A phenylalanine exposed on a β-sheet, flanked by two more, marks the binding site on this target, a CspA family cold shock protein from Bradyrhizobium. Charged and polar side chains surround the aromatic patch.

Target sequence: MLEGTIKTYHGDRAFGFIRPDSGDTDVFFHLKSFSPGVTPEAGTRVCFNLAPDQRSGKRQAVSVRVVANVHSAPVLTRYVRSPRLPR

The binder is a helical miniprotein of 91 residues, with this starting sequence: HKRMMVRMLFRRMARDIEPIIDEIVDSAKGNENVGFEQLENVIDAMLDLAPEEVREDVKRKAEEKLPEWKEEVRRKIEARKAAKQQQNNNQ

This is the structural model for those sequences.
Amino acid sequence: MLEGTIKTYHGDRAFGFIRPDSGDTDVFFHLKSFSPGVTPEAGTRVCFNLAPDQRSGKRQAVSVRVVANVHSAPVLTRYVRSPRLPR
Amino acid sequence: HKRMMVRMLFRRMARDIEPIIDEIVDSAKGNENVGFEQLENVIDAMLDLAPEEVREDVKRKAEEKLPEWKEEVRRKIEARKAAKQQQNNNQ
């Protein structure tokens, strides 16, 4: 299971790219490989697997889901200058 | 009218791919084979948007254009490599 950050998402075409934490080349993903009912957004932390297509060798992310990111939640609670603190 | 739909869908696909080529080149980080793979993934995603009855015909048109798109990806990757080499030599 790899981790990364959504770099871009093209909602009108249902695909985007993930920047992996490893610093390797960015990874293509399609919306169909994303958790059902979740809309990808640039900047979102995700976990995923790589699945090279054996017929074409095309690399893409599969089983992409938003990381329940513990360190992101604590940072939000420390943001005292926000005019809208949702918590 | 199927031929007209295929032509219109392919023209839309080609229009949409051109601005994405720069994103593909950036994402490939100098690896031409990664760039070619990402280009093909983008094409496949756009083909999924086409109605099933015309999808294979639109795919054939994309395959005819694919060499030109791949050459553009390759050329831009090489240009970025040359620019990075120039930057390093100007220390």

Binder helices 1 and 2 lie across the patch, which consists of target F15, F17 and F28. Each step makes one or two replacements in the parent sequence, meaning the best design so far. Nothing here is measured: the structures are computed, and every effect on binding is a judgement drawn from how a predictive model rates the interface.

## Step 1: A45Y

Binder A45, on helix 2, rests against target F15. With tyrosine in its place, predicted affinity falls, and the parent sequence stays as it is.

The new ring reaches target F28 and H30 and hydrogen-bonds to Q60, but the contact with F15 is gone. A small residue may let the helix sit closer to the sheet, a fit that extra contacts do not make up for.

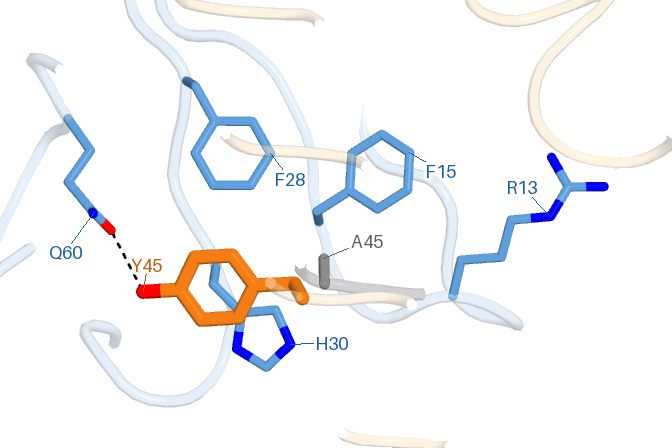
A45Y near target F15, F28, H30 and Q60, with the old side chain gray, the new one orange and target residues blue. Only one of the repeated predictions is pictured each time, with dashes for its possible hydrogen bonds; the discussion ignores those that don't recur across predictions.

## Step 2: S27W+A45Q

Binder S27, on helix 1, holds target D26 through hydrogen bonds, including one between the backbones, while A45 touches target F15. Replacing both brings a large predicted loss.

The variant cannot be placed reliably on the target, so its contacts are unknown. Crowding at two small residues is a plausible cause, though either replacement could be responsible.

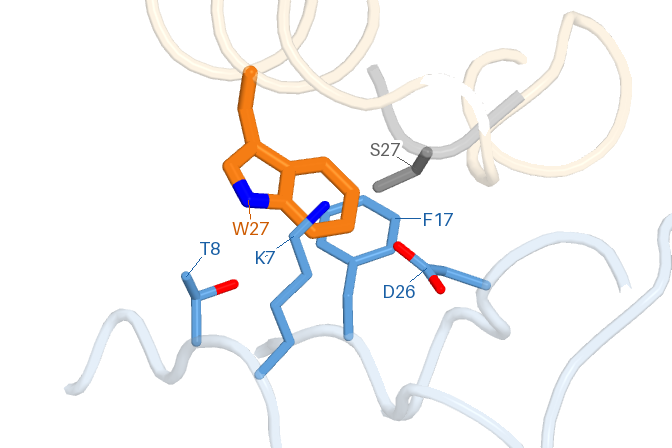
S27W, with the variant overlaid on the parent's pose, near target K7, T8, F17 and D26.

## Step 3: P19K+K65M

Neither binder P19, on helix 1, nor K65, on helix 3, makes lasting contact with the target. Predicted affinity holds about level, and the pair is not kept.

The new side chains also stay off the interface, although binder E37 loses its hydrogen bond to the backbone of target R59. Removing a proline often steadies a helix, but no benefit shows here.

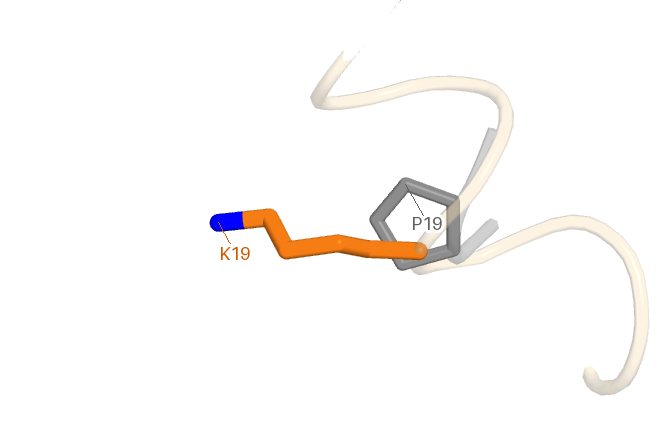
P19K, with no target residue near enough to draw.

## Step 4: V42F+M46Y

On binder helix 2, V42 sits against target F15 and F28, and M46 lies along target R13. When both become aromatic, predicted affinity decreases sharply.

No dependable arrangement of the complex emerges. The rings may be too bulky to fit between helix and sheet, but their separate effects cannot be told apart.

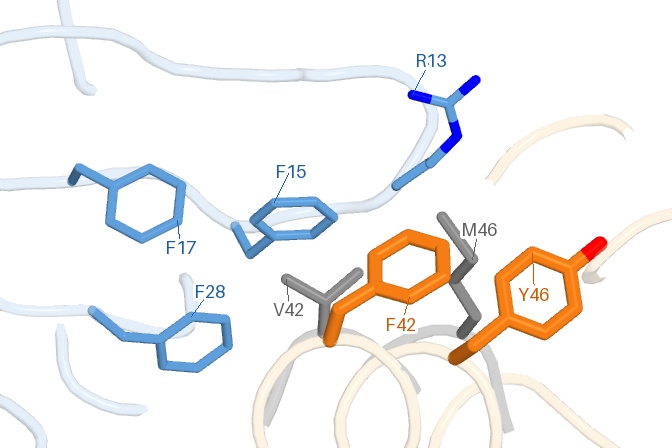
V42F+M46Y beside target R13, F15, F17 and F28.

## Step 5: A28S

Binder A28, at the end of helix 1, only grazes target T25. Serine leaves predicted binding essentially unchanged, so the parent sequence keeps alanine.

S28 is just as marginal a contact. Its neighbour S27 picks up a hydrogen bond to target K7, apparently to little effect.

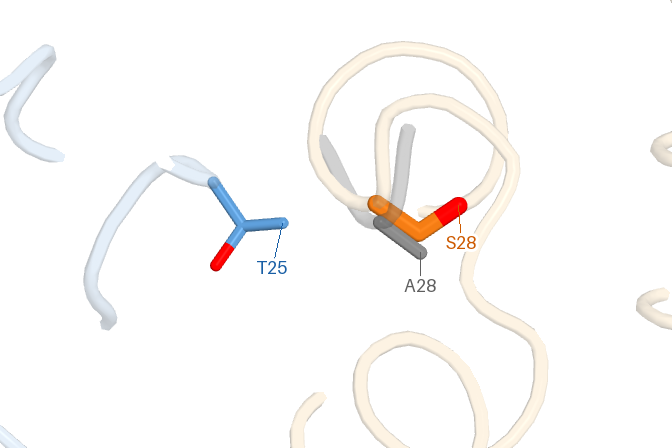
A28S next to target T25.

## Step 6: M8L+L49D

Binder M8 has no regular partner on the target, while L49 leans on target R13. The pair is expected neither to help nor to hurt, and is set aside.

L8 remains out of contact, D49 forms a salt bridge with target R13, and binder S27 again bonds to target K7. An exposed ion pair competes with water, so it may be worth no more than the packing it replaces.

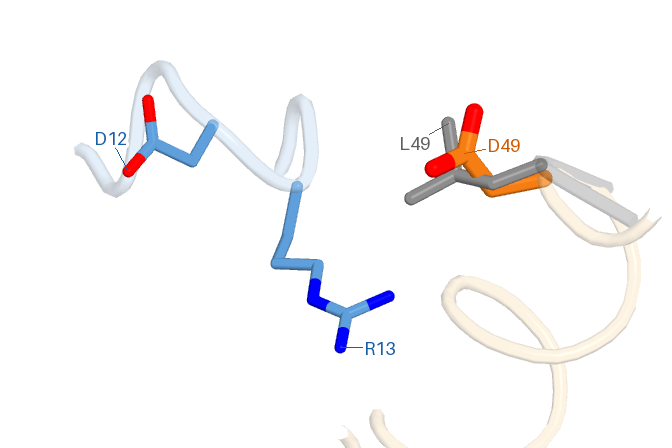
L49D beside target D12 and R13.

## Step 7: D16W+V42Y

Binder D16 forms a salt bridge with target R13, and V42 contacts target F15 and F28. This combination is predicted to diminish binding.

W16 lies against R13 without the charge pairing. Y42 keeps F15 but loses F28, and binder A45 also parts from F15. As in step 4, a ring at position 42 may prop helix 2 away from the patch, though the missing salt bridge could matter too.

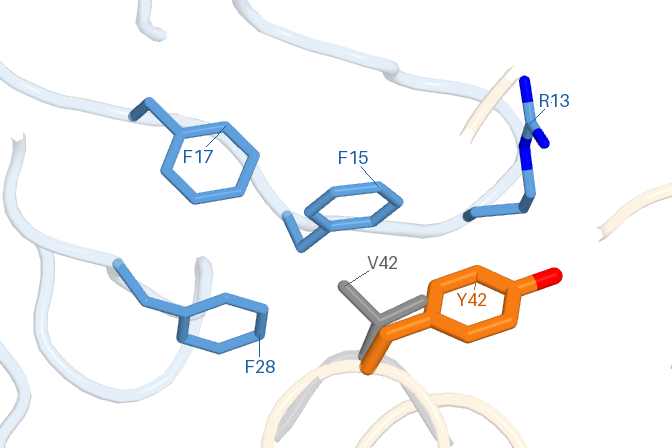
V42Y among target R13, F15, F17 and F28.

## Step 8: E40R+A45S

Binder E40 brushes target K58, and A45 sits on target F15. The result is a predicted loss, and both replacements are dropped.

R40 and S45 make much the same contacts as before, so these offer no explanation. A positive charge near a target lysine may be unfavorable, as may a hydroxyl against the hydrophobic patch.

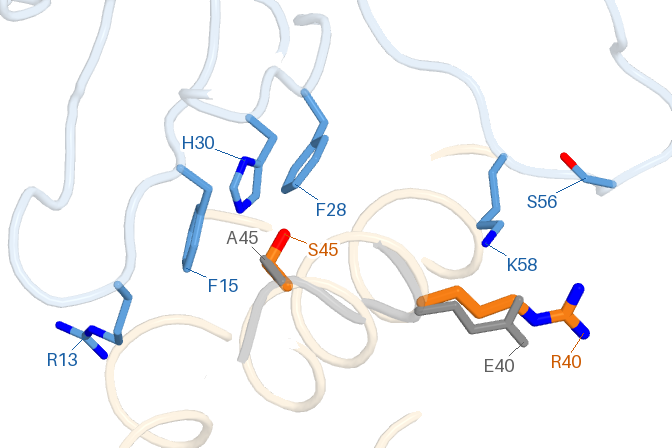
E40R+A45S with target F15, F28, H30 and K58.

## Step 9: A28S+Q38L

Binder A28 skims target T25. Q38, on helix 2, lies on target F17 and hydrogen-bonds to the backbone of target D26. Predicted affinity rises, and both replacements enter the parent sequence.

L38 gives up the hydrogen bond and packs against target F17 and F28, while S28 still only skims T25. Elsewhere, binder V42 reaches target F17, E40 settles against target K58, and S27 bonds to target K7. Since A28S alone makes little difference, leucine is the likely source of the gain, probably because a nonpolar side chain covers the rings better than an amide.

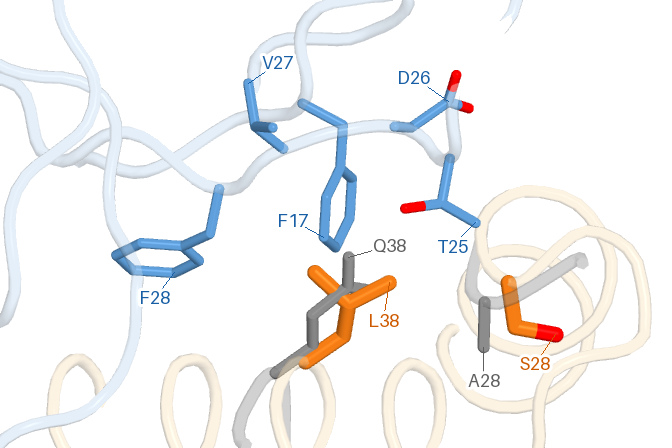
A28S+Q38L with target F17, T25, D26, V27 and F28.

## Step 10: V34Q+V73L

Binder V34 touches target T25, whereas V73, on helix 3, is off the interface. Together the replacements are predicted to boost binding, and both are carried forward.

Q34 keeps the packing and adds a hydrogen bond to T25. Binder S28 gains a backbone hydrogen bond to the same threonine, K29 pairs with target D26, and I24 meets target F17. A polar partner seems to suit this target loop, although L73, still out of contact, could contribute through the binder's fold.

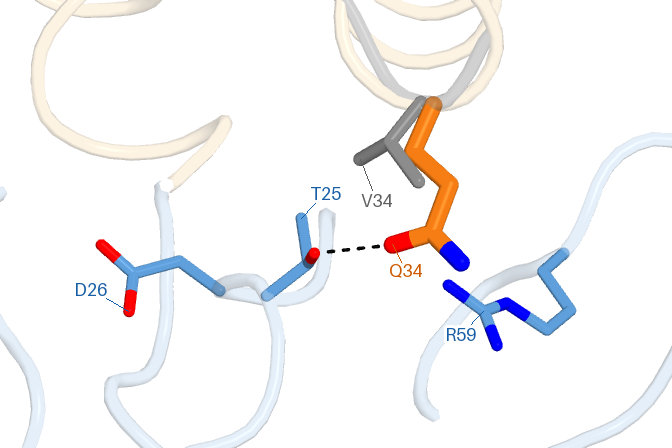
V34Q near target T25, D26 and R59.

## Step 11: H1S

H1, the binder's first residue, has no persistent contact with the target. Predicted affinity increases with serine, which joins the parent sequence.

S1 does not engage the target either, and binder I24 loses its contact with target F17. The contacts do not explain this gain.

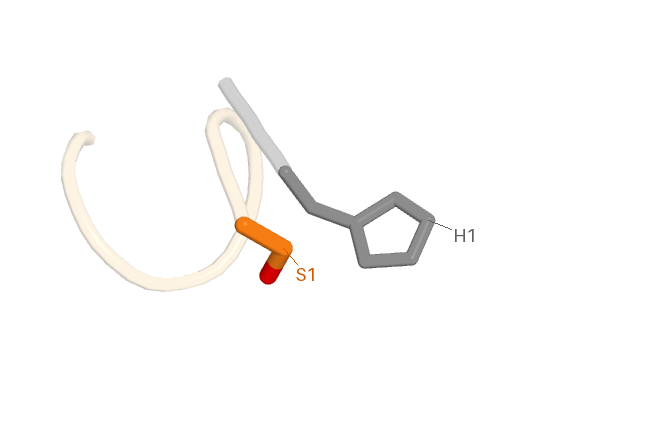
H1S, with no target residue close enough to show.

## Step 12: S27R+A45N

Binder S27 now hydrogen-bonds to target K7 and D26, and A45 still rests on target F15. Predicted affinity falls steeply.

R27 keeps the backbone bond and forms a salt bridge with target D26, but brings its positive charge close to target R19. The binder's own D26 loses its salt bridges to target K7 and R19. N45 touches target F15 and F28 and bonds to H30 and the backbone of R13. Despite the added contacts, the result echoes step 2, suggesting that one or both positions need a small residue.

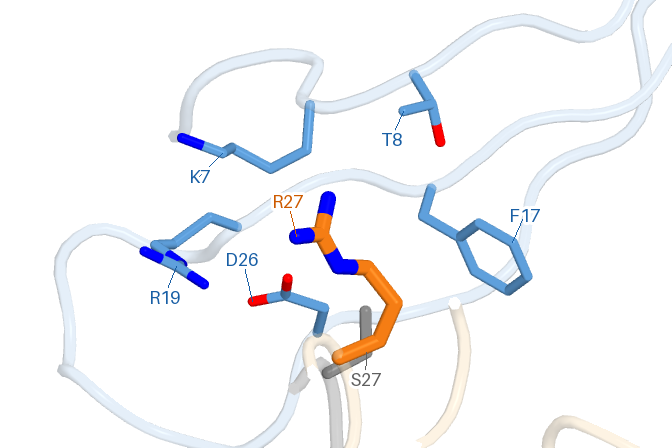
S27R among target K7, F17, R19 and D26.

## Step 13: E32V+L38Q

Binder E32 has no settled target contact, while L38 nestles against target F17, V27 and F28. This pair, which restores the original glutamine, is expected to hurt binding.

V32 stays clear of the target. Q38 regains its bond to the backbone of target D26 but lets go of V27 and F28. Binder V42 also loses target F17, and Q34 its hydrogen bond to target T25. Step 9 is thus mirrored, supporting the case for nonpolar packing at position 38.

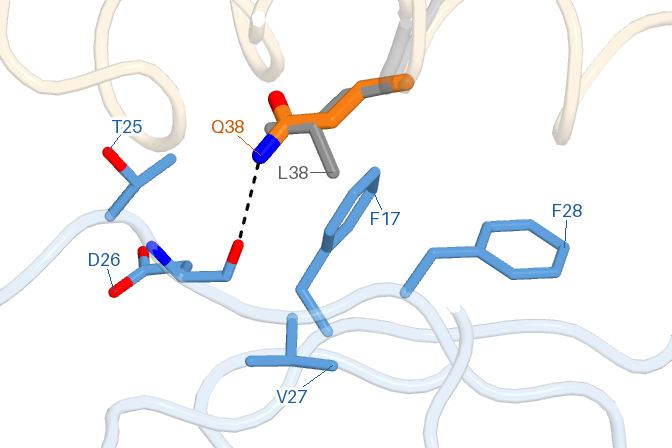
L38Q against target F17, D26, V27 and F28.

## Step 14: S28A+E32V

Binder S28 has a backbone hydrogen bond with target T25, and E32 lies outside the interface. Predicted affinity hardly moves, and the parent sequence stands.

Alanine preserves that bond and V32 finds no partner, though binder K29 loses its bond to the backbone of target D24. The serine hydroxyl appears dispensable. E32V also looks harmless, which points to L38Q as the cause of the previous loss.

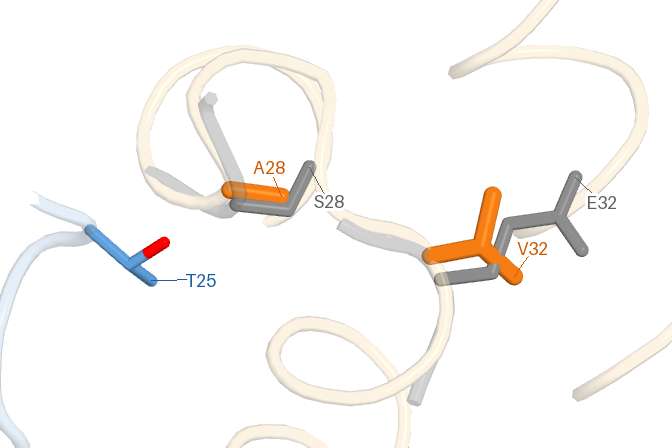
S28A+E32V with target T25.

## Step 15: I20M+L49D

Binder I20 contacts target F15, and L49 contacts target R13. There is no clear predicted gain or loss, so neither replacement is adopted.

M20 keeps F15 and extends to target H10, while D49 this time scarcely reaches R13. Binder M46 gains target F15, and K29 loses its bond to target D24. These shifts may cancel, or each may simply be minor.

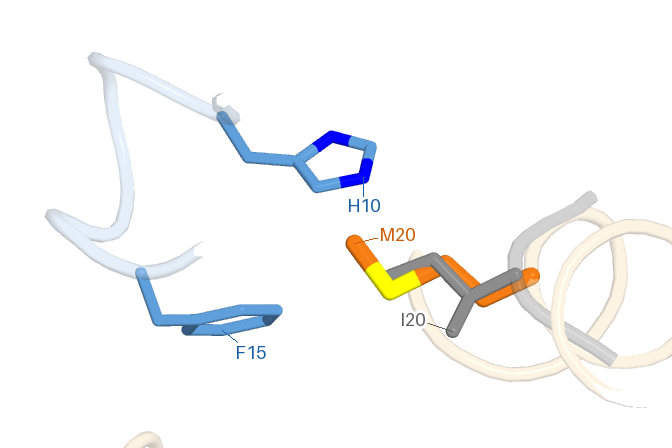
I20M beside target H10 and F15.

## Step 16: L49F

Binder L49, which lies against target R13, now becomes phenylalanine. Predicted binding stays about the same, and leucine is retained.

The ring spreads over target D12, R13 and A14. With aspartate also tolerated in two pairs, this looks like a rim position where side-chain chemistry matters little.

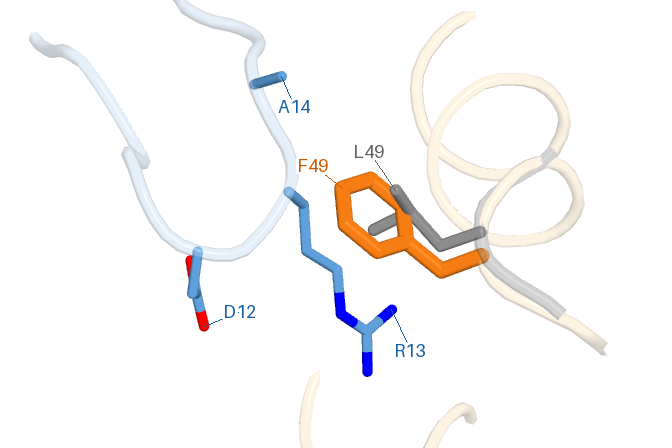
L49F alongside target D12, R13 and A14.

## Step 17: K29N+E40I

K29, in the binder loop after helix 1, pairs with target D26, touches T25 and bonds to the backbone of D24, though it lies near the positive R19. Binder E40 rests against target K58. With both replaced, predicted affinity decreases.

N29 is left with a hydrogen bond to the backbone of target G23. I40 hardly meets K58, and binder N41 loses its hold on target Q60. Each replacement removes a charge that complements the target, so either may account for the loss.

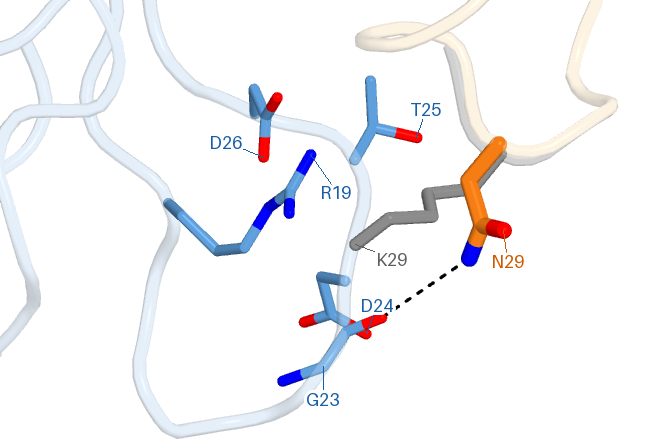
K29N near target R19, G23, D24, T25 and D26.

## Step 18: D48M

Binder D48 forms a salt bridge with target R55. Methionine makes no appreciable difference to predicted affinity and is not kept.

M48 has no stable contact with the target, which suggests that this peripheral salt bridge contributes little.

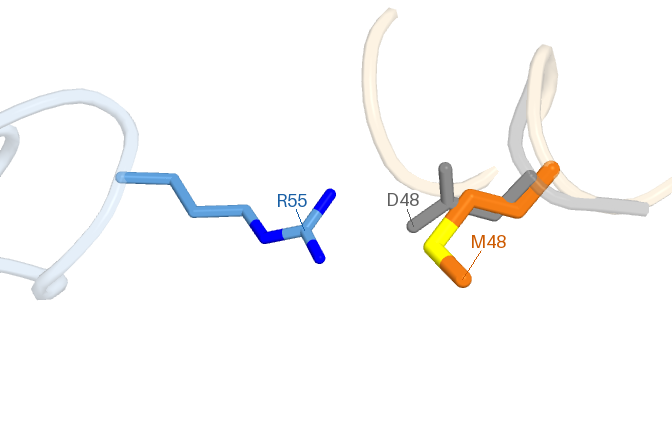
D48M with target R55.

## The resulting design

The best design is the parent sequence from step 11, carrying H1S+A28S+V34Q+Q38L+V73L. It shows a large predicted gain over the start, and its interface is modelled with confidence.

Final sequence: SKRMMVRMLFRRMARDIEPIIDEIVDSSKGNENQGFELLENVIDAMLDLAPEEVREDVKRKAEEKLPEWKEELRRKIEARKAAKQQQNNNQ

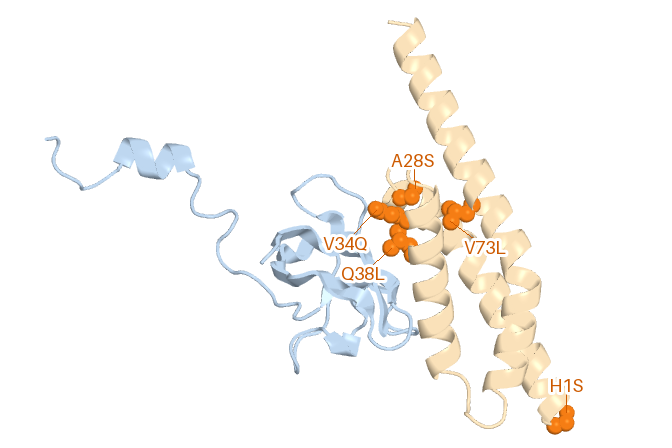
The final complex, with the target pale blue, the binder pale orange and side chains that differ from the start as orange spheres.

The predictions favor a binder that covers target F15, F17 and F28 with aliphatic side chains: I20, L38, V42 and A45. Leucine at binder position 38 is the best-supported improvement at the interface. Around this core they favor polar partners, with binder S27 against target K7 and D26, Q34 at target T25, and K29 and E40 facing opposite charges. Binder D16, E23, N41 and D44 add salt bridges and hydrogen bonds, although none is tested alone. Binder positions 48 and 49 appear permissive.

The predictions argue against enlarging binder A45 and, on the evidence of paired replacements, against rings at 42, bulk at 27 and removing the complementary charges at 29 and 40. Overall they favor a close nonpolar fit over the target's phenylalanines, with small residues where the helices approach the sheet and matched polar groups around the edge.